A minibinder against a DUF1934 protein

The target was a DUF1934 domain-containing protein from the Thermoactinomycetaceae. Its binding site lay across several beta strands and their connecting loops, where hydrophobic and aromatic side chains sat beside clusters of glutamates.

Target sequence: MRFPPLLEGKFVVHWKQRGCRGKLQYIGKERPLLIPIRLEIQSSIDPGEREDVQSIEQDLKGHFEKRDKHWVLRYTEKPGTEEEVRTTVKAGEEEVVVIRQGMVAYRTTYRPGSRTYSLIETPGGTSEMEINTLDYQWTGDEGSGSIRFSFQLRMEGEEMGRYQLQIQWTEVPA

Starting binder, 64 residues: MLTKRQKRQKRRRKILRRLGFNPGDPSPPPPPELALLLRALMKYRNEDEDEDEDEDEDEDEEEE

Predicted structure:
Amino acid sequence: MRFPPLLEGKFVVHWKQRGCRGKLQYIGKERPLLIPIRLEIQSSIDPGEREDVQSIEQDLKGHFEKRDKHWVLRYTEKPGTEEEVRTTVKAGEEEVVVIRQGMVAYRTTYRPGSRTYSLIETPGGTSEMEINTLDYQWTGDEGSGSIRFSFQLRMEGEEMGRYQLQIQWTEVPA
Amino acid sequence: MLTKRQKRQKRRRKILRRLGFNPGDPSPPPPPELALLLRALMKYRNEDEDEDEDEDEDEDEEEE
Repeated sequence: MRFPPLLEGKFVVHWKQRGCRGKLQYIGKERPLLIPIRLEIQSSIDPGEREDVQSIEQDLKGHFEKRDKHWVLRYTEKPGTEEEVRTTVKAGEEEVVVIRQGMVAYRTTYRPGSRTYSLIETPGGTSEMEINTLDYQWTGDEGSGSIRFSFQLRMEGEEMGRYQLQIQWTEVPA
Repeated sequence: MLTKRQKRQKRRRKILRRLGFNPGDPSPPPPPELALLLRALMKYRNEDEDEDEDEDEDEDEEEE
């Protein structure tokens, strides 16, 4: 039995305990603790056909939250603008789910050995993404960590390339 | 005279344009997965200015 040290009650949003009436709610359940983090995100695409690999690096601020079965990273790109995109990464033992909301919207599941499908919504329309996840690694703990996964993406029957994302995060001091 | 590679890139560009991602114009930030593809496609946009009016152009299948 191990309690993650992350669940200190020091930084608790002003949630009072749930007065539980008429319903067997999880009355004593602790709220997830949001921990400020710095994220470094490295994204690359190999388009194939001997084309050059392209990459982008991003440095962002966000939050980390540990849940029973997975870890949650949240961050926002271009906050306060018309191009804002909010991202949630749910990293579990066998899969990672990425949810993006804002200027683009989609929910993708990356599970090695599986093909998964999602719809992407953009200002120009909607398309289906077919994702074939090649690998997934998650290392670290609540204080810092790294998530890395690679996949092939197809859209409308067209192979778009092989992608790799690596997300490295560290707690920032309070 | 387009190669298989050039035809594939043309099809990739058509998909991205339909979704509102234009390589030569500042546009909304695409997802990282698509942003990288847009950057790669911008390297070839000045090679040959096909007008892309031939949406019905047949496409070659990828090699297996």

The binder set an arginine-rich first helix against the target's Glu49, Glu51, Glu156 and Glu158. A proline-rich loop passed Glu83 and Met103 of the target, and a second helix lay on the strands bearing Ile45, Ile56 and Tyr163. All structures and effects on binding described here were computed, not measured, and may be mistaken. Each round changed the best design so far and was compared with it.

The first round made Leu19Phe in the binder's first helix. The leucine had packed against the target's Thr122, Thr126 and Ser127, with backbone hydrogen bonds to Thr122 and Gly124. Predicted binding was reduced, and the variant was dropped. It could not be placed reliably on the target, perhaps because a rigid ring fitted poorly where the backbones came so close.

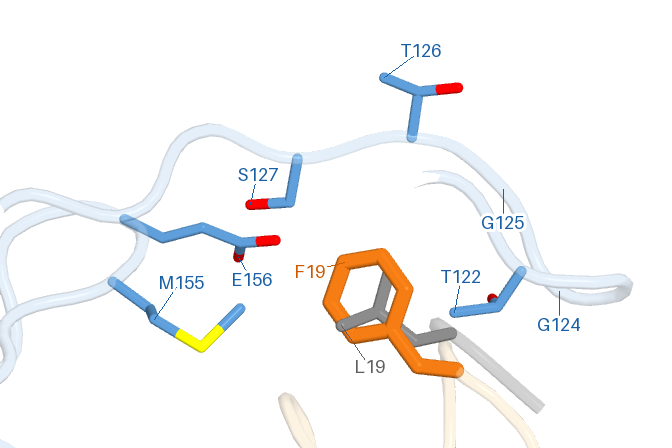
Leu19Phe near Thr122, Gly124, Thr126 and Ser127, with the old side chain in gray, the new one in orange and target residues in blue. Each close-up shows one of several predicted models, with close polar atoms joined by dashes; the discussion ignores those that don't recur across predictions.

Round two tried Arg12Ile in the same helix, where the arginine had hydrogen-bonded to the backbone of the target's Pro47 and Glu159 and touched Met160. Predicted binding was essentially unchanged, so the arginine stayed. Isoleucine packed against Glu158 and Met160, while the binder's Arg8 picked up the bond to Glu159, which may have offset the loss.

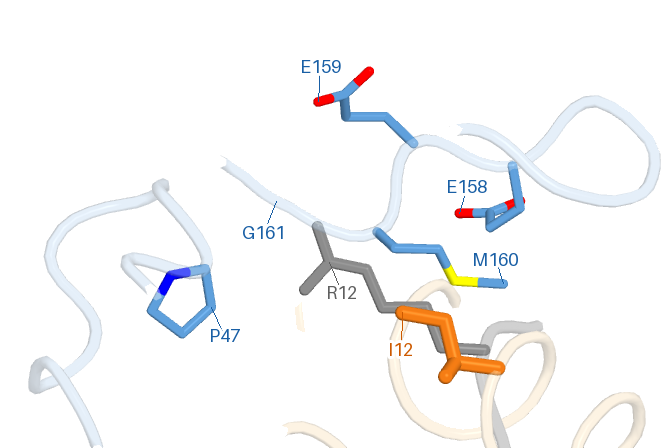
Arg12Ile beside the target's Pro47, Glu158, Glu159 and Met160.

Round three paired Arg12Val, removing the same arginine, with Pro29Leu in the binder's loop, where proline had rested on the target's Glu83. The variant came out about level in the prediction and was not kept. Valine made the contacts isoleucine had made, and leucine only grazed Lys78, Glu83 and Met103. A larger hydrophobic group seemed to find little use among these mostly charged neighbors.

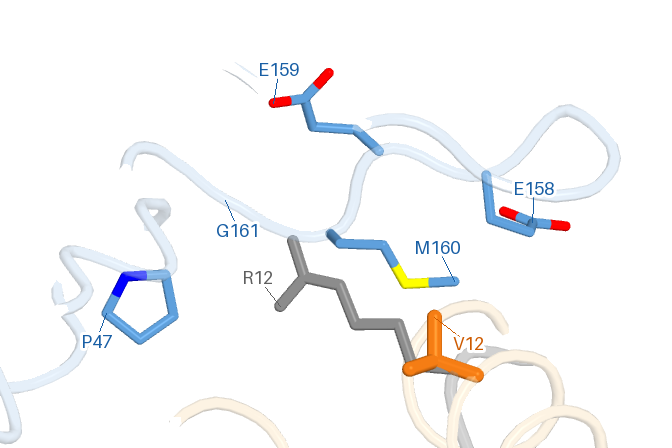
Arg12Val with the target's Pro47, Glu158, Glu159 and Met160.

In round four, Arg5Glu reversed a charge in the first helix. The arginine had touched the target's Glu49 and formed a salt bridge with Glu51, but had also lain near the positive Arg50. The change made no real difference to predicted binding and was set aside. The glutamate now faced a like charge in Glu51, suggesting that charge at this peripheral position mattered little.

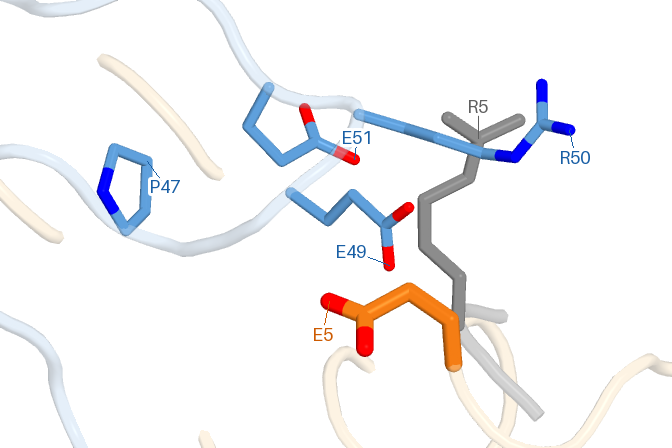
Arg5Glu near the target's Glu49, Arg50 and Glu51.

Round five combined Gly20Leu, at a loop glycine that brushed the target's Gly124, with Ala40Gln, at a second-helix alanine that lay against Gln54. The pair was predicted to destabilize the complex and was discarded. No dependable binding arrangement emerged. The loop may have needed glycine's flexibility, or glutamine may have been crowded, but the effects could not be separated.

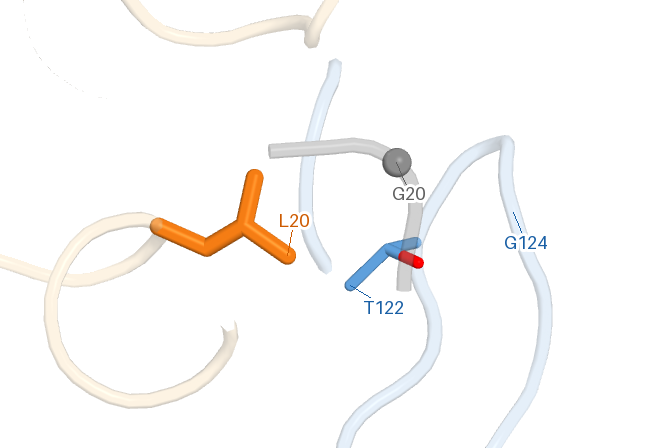
Gly20Leu, laid onto the earlier design's pose, near the target's Thr122 and Gly124.

Round six made Leu19Gly and Leu34Asp. The first leucine had sat against the target's Thr122, Thr126 and Ser127, and the second, in the second helix, lay just within reach of Ile120, Leu153, Met155 and Tyr163. This design came out behind in the prediction and was rejected. Its position on the target was uncertain. Glycine removed packing and aspartate brought charge toward a hydrophobic patch, so either could have been responsible.

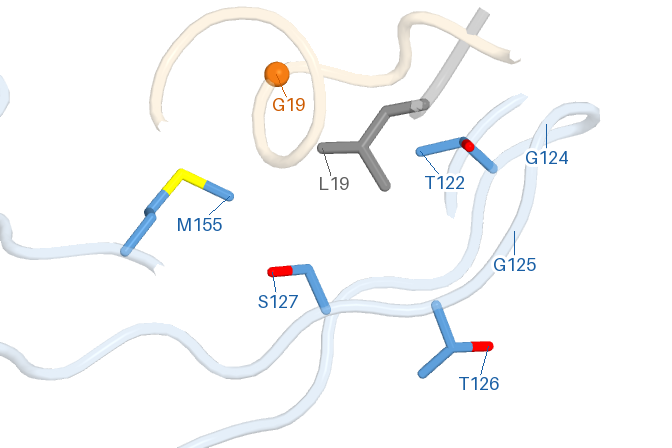
Leu19Gly, laid onto the earlier design's pose, by the target's Thr122, Gly124, Thr126 and Ser127.

In round seven, Arg12Ile again replaced the arginine bonded to the target's Pro47 and Glu159, this time with Lys43Arg, at a second-helix lysine that hardly reached Gln54. Predicted binding stayed much the same, and neither change was adopted. Ile12 packed as before, the binder's Arg8 took over both backbone bonds, and Arg43 touched Gln54 and formed a salt bridge with Asp52. That bridge was probably too exposed to water to add much.

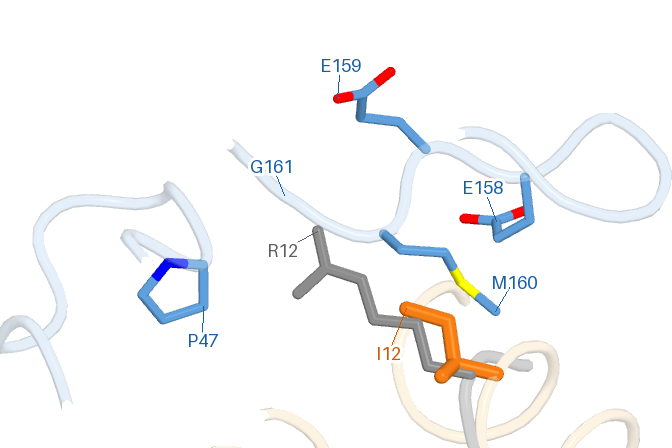
Arg12Ile among the target's Pro47, Glu158, Glu159 and Met160.

Round eight joined Arg12Met, at that same arginine, to Glu33Phe in the second helix. The glutamate had hydrogen-bonded to the target's Tyr106 and Tyr110, packed against Phe151 and Tyr163, and bonded to Tyr163 through its backbone. Predicted binding was weaker, and the pair was abandoned. The model gave no trustworthy placement. Since position 12 had accepted other hydrophobic residues, suspicion fell on phenylalanine, which could not replace the carboxylate's hydrogen bonds, though it was not tested alone.

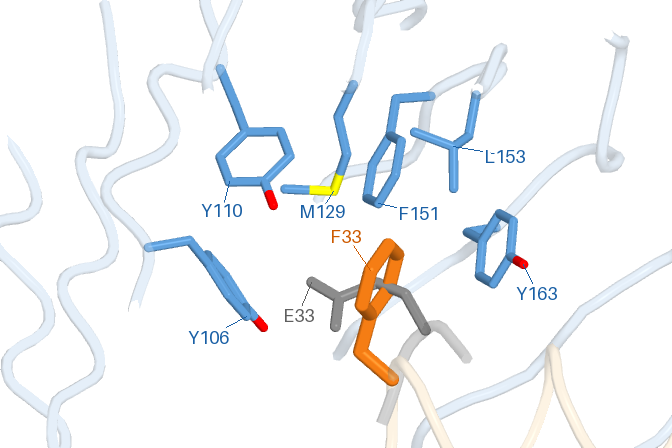
Glu33Phe amid the target's Tyr106, Tyr110, Phe151 and Tyr163.

Round nine tested Leu36Tyr. This second-helix leucine had nestled between two target strands, against Ser43, Ser44 and Ile45 on one and Gln54, Ser55 and Ile56 on the other. The change was predicted to diminish binding, and leucine remained. With tyrosine there was no convincing fit, plausibly because the larger ring overfilled a shallow groove.

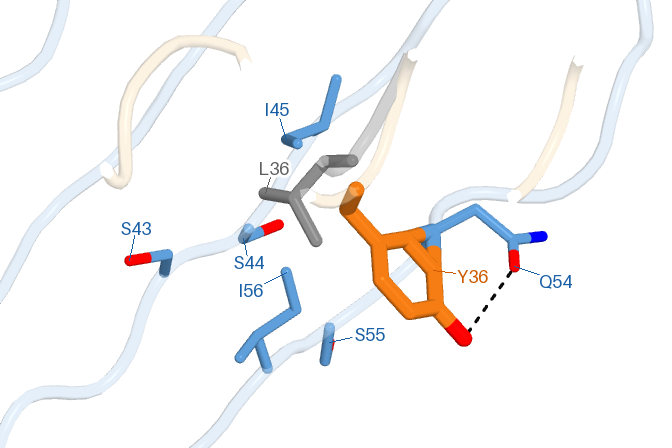
Leu36Tyr against the target's Ser43 to Ile45 and Gln54 to Ile56.

Round ten made Arg39Tyr, a turn further along the helix. The arginine had hydrogen-bonded to the backbone of the target's Ser55 and lain against Ile56. The prediction put the variant roughly even with the best design so far, which was retained. Tyrosine only skimmed Gln54, Ser55 and Ile56, so the backbone bond appeared dispensable.

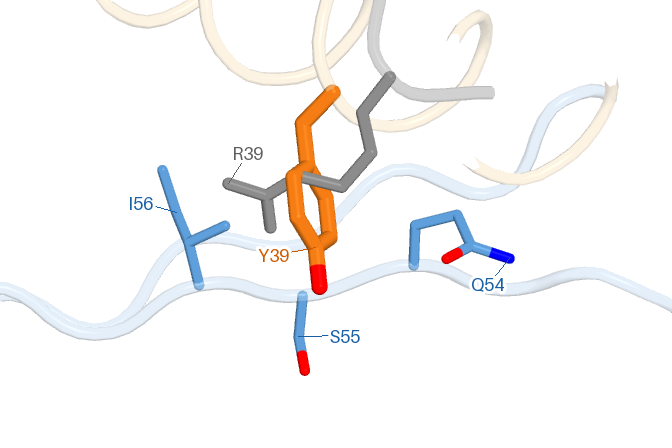
Arg39Tyr beside the target's Gln54, Ser55 and Ile56.

Round eleven introduced Pro29Ser, at the loop proline that had rested on the target's Glu83. Predicted binding was improved, and this became the best design so far. Serine hydrogen-bonded to Lys78, and its backbone bonded to Glu83. Unlike proline, serine has both a hydroxyl and a backbone NH. Leucine here had brought no gain in round three, albeit alongside another change, so a small polar side chain probably mattered beyond the removal of proline.

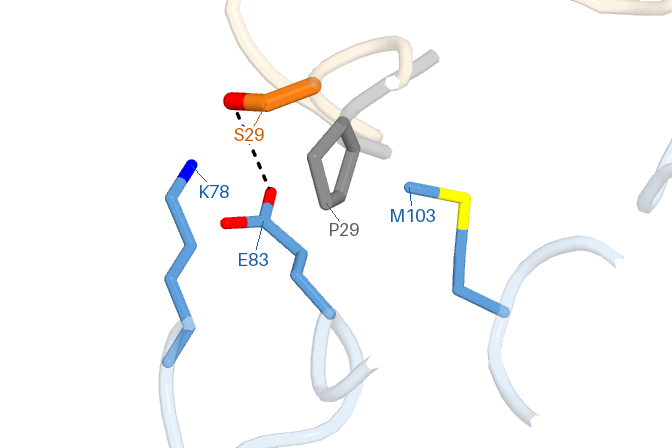
Pro29Ser with the target's Lys78, Glu83 and Met103.

With Ser29 in place, round twelve tried Ala35Arg, at a second-helix alanine in faint contact with the target's Ile56. It was predicted neither to boost nor to diminish binding, and was not carried forward. Arginine packed against Ile56 but formed no salt bridge, and the added contact may only have repaid the cost of restraining a long side chain.

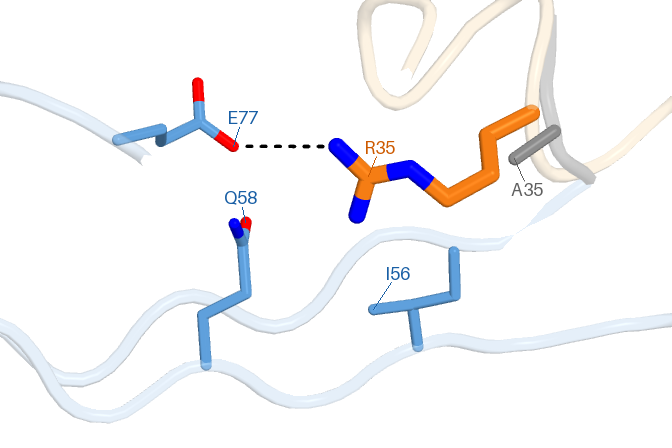
Ala35Arg near the target's Ile56, Gln58 and Glu77.

Round thirteen changed adjacent residues with Leu36Phe and Leu37Ile. Leu36 had filled the groove between the target's Ile45 and Ile56, and Leu37 had packed against Ile45 and Met160. The variant fell behind in the prediction and was dropped. It had no well-defined position on the target. Another ring at 36 fitted the crowding proposed for tyrosine, although isoleucine's different branching could also have contributed.

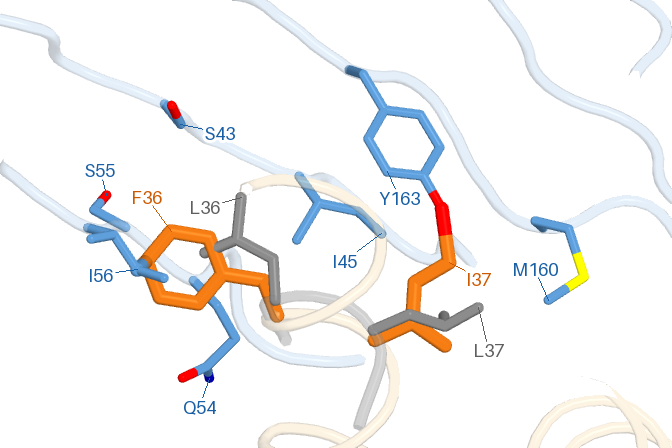
Leu36Phe and Leu37Ile by the target's Ile45, Gln54, Ile56, Met160 and Tyr163.

Round fourteen made Arg5Gln and Arg11Tyr in the first helix, where the arginines had formed salt bridges with the target's Glu51 and Glu158, respectively. Together they were predicted to destabilize the complex, and both were discarded. Gln5 hydrogen-bonded to Glu51 and the backbone of Glu49, while Tyr11 packed against Glu158 without the charge pairing. Position 5 had tolerated even glutamate, making the loss at 11 the likelier, though unproven, cause.

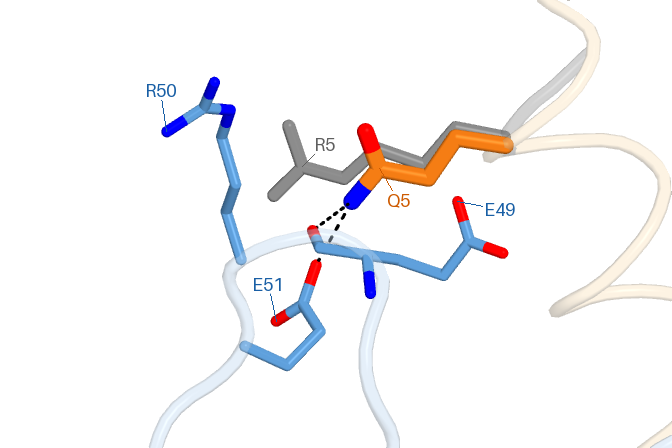
Arg5Gln alongside the target's Glu49, Arg50 and Glu51.

Round fifteen shortened a side chain with Glu33Asp. In the current model, the glutamate had formed a salt bridge with the target's Arg100, a hydrogen bond to Tyr106 and a backbone bond to Tyr163. Predicted binding was reduced, so glutamate stayed. Aspartate kept only the bond to Tyr106. With the charge preserved, the result suggested that this position depended on reach.

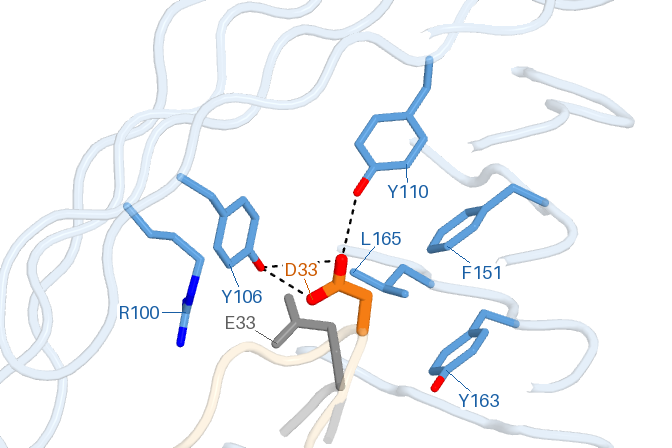
Glu33Asp among the target's Arg100, Tyr106, Tyr110 and Tyr163.

Round sixteen combined Arg12Ile with Leu37Arg. Arg12 had bonded to the backbone of the target's Pro47 and Glu159, and Leu37 had lain against Ile45 and Met160. Predicted binding was much stronger, and the variant became the best design so far. Arg37 kept the leucine's packing partners while adding a salt bridge to Glu51 and a hydrogen bond to the Met160 backbone. Ile12 packed against Glu158 and Met160, and the binder's Arg8 shifted its salt bridge from Glu158 to Glu51.

Arginine likely suited this boundary between hydrophobic and acidic surfaces because it carries a charged tip on a hydrocarbon stem. Arg12Ile alone had been neutral, which pointed toward Arg37. However, Leu37Arg was never tried alone, and removing Arg12 may have made room for it or relieved repulsion near Met160.

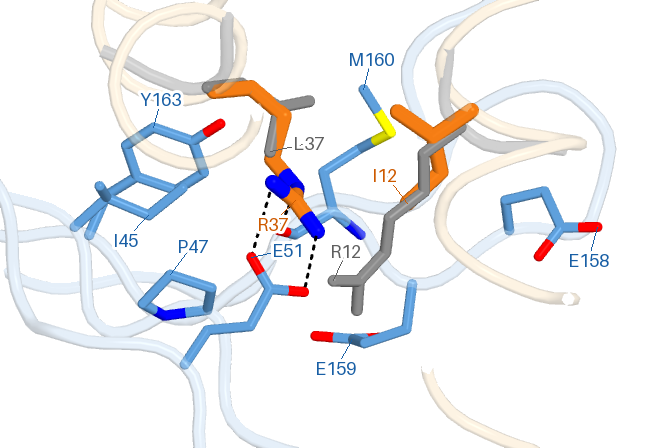
Arg12Ile and Leu37Arg with the target's Ile45, Glu51, Glu158 and Met160.

Round seventeen made Ile15Ala and Leu36Pro on this new background. The first-helix isoleucine had packed against the target's Glu156 and Glu158, and the leucine had occupied its groove, now also touching Tyr163. The design came out far behind in the prediction and was rejected. No credible arrangement was found. Proline could have distorted the second helix, and alanine offered less packing surface, but their shares were unknown.

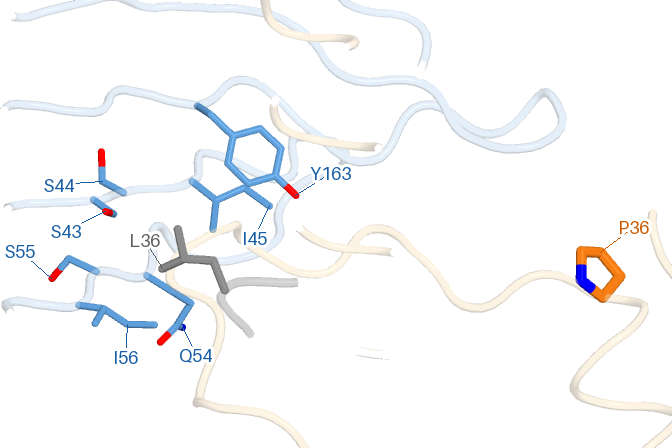
Leu36Pro, laid onto the earlier design's pose, near the target's Ile45, Gln54, Ile56 and Tyr163.

Round eighteen paired Ile15Arg, at the isoleucine against the target's Glu156 and Glu158, with Arg39Gln, at the arginine that touched Gln54 and Ile56 and bonded to the Ser55 backbone. The changes were predicted to diminish binding sharply and were not kept. The variant could not be positioned with confidence. Position 39 had earlier accepted tyrosine, hinting that position 15 needed compact packing despite its acidic neighbors, but neither change was isolated.

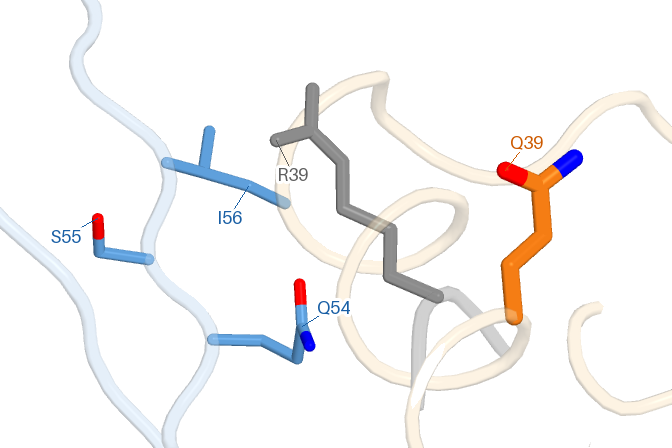
Arg39Gln, laid onto the earlier design's pose, beside the target's Gln54, Ser55 and Ile56.

The best design overall was that of round sixteen, carrying Arg12Ile, Pro29Ser and Leu37Arg. It came out far ahead of the starting binder in the prediction, and its interface was modelled with confidence.

Final binder: MLTKRQKRQKRIRKILRRLGFNPGDPSPSPPPELALRLRALMKYRNEDEDEDEDEDEDEDEEEE

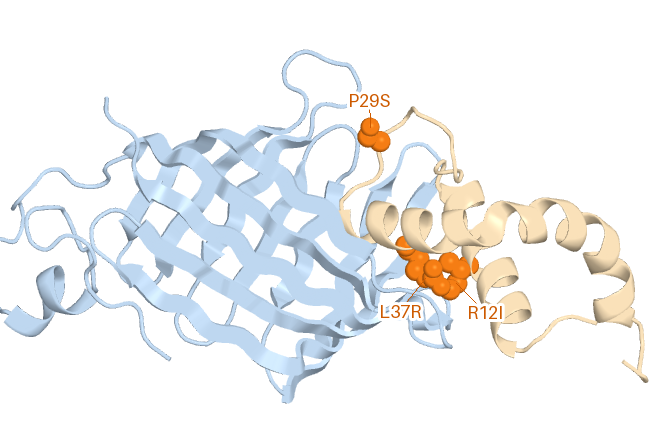
The whole final complex, with the target in pale blue, the binder in pale orange and the side chains that differ from the start as orange spheres.

Against this target, the predictions favored a second helix anchored by leucine at binder position 36, in the groove between the target's Ile45 and Ile56, and by a full-length glutamate at 33, reaching Tyr106. They favored arginine at 37, spanning Ile45, Met160 and Glu51, together with isoleucine at 12, and serine at 29 for the target's Lys78 and Glu83. In the first helix they supported leucine at 19 against Thr122 and, less directly, isoleucine at 15 and arginine at 11 by Glu158. Binder positions 5, 35, 39 and 43 tolerated the particular changes seen in the neutral rounds, without predicted gain. The predictions disfavored aromatic rings at 19 and 36 and a shorter acid at 33. On the weaker evidence of paired changes, they also argued against phenylalanine at 33, aspartate at 34, proline at 36 and added bulk at 20 or 40.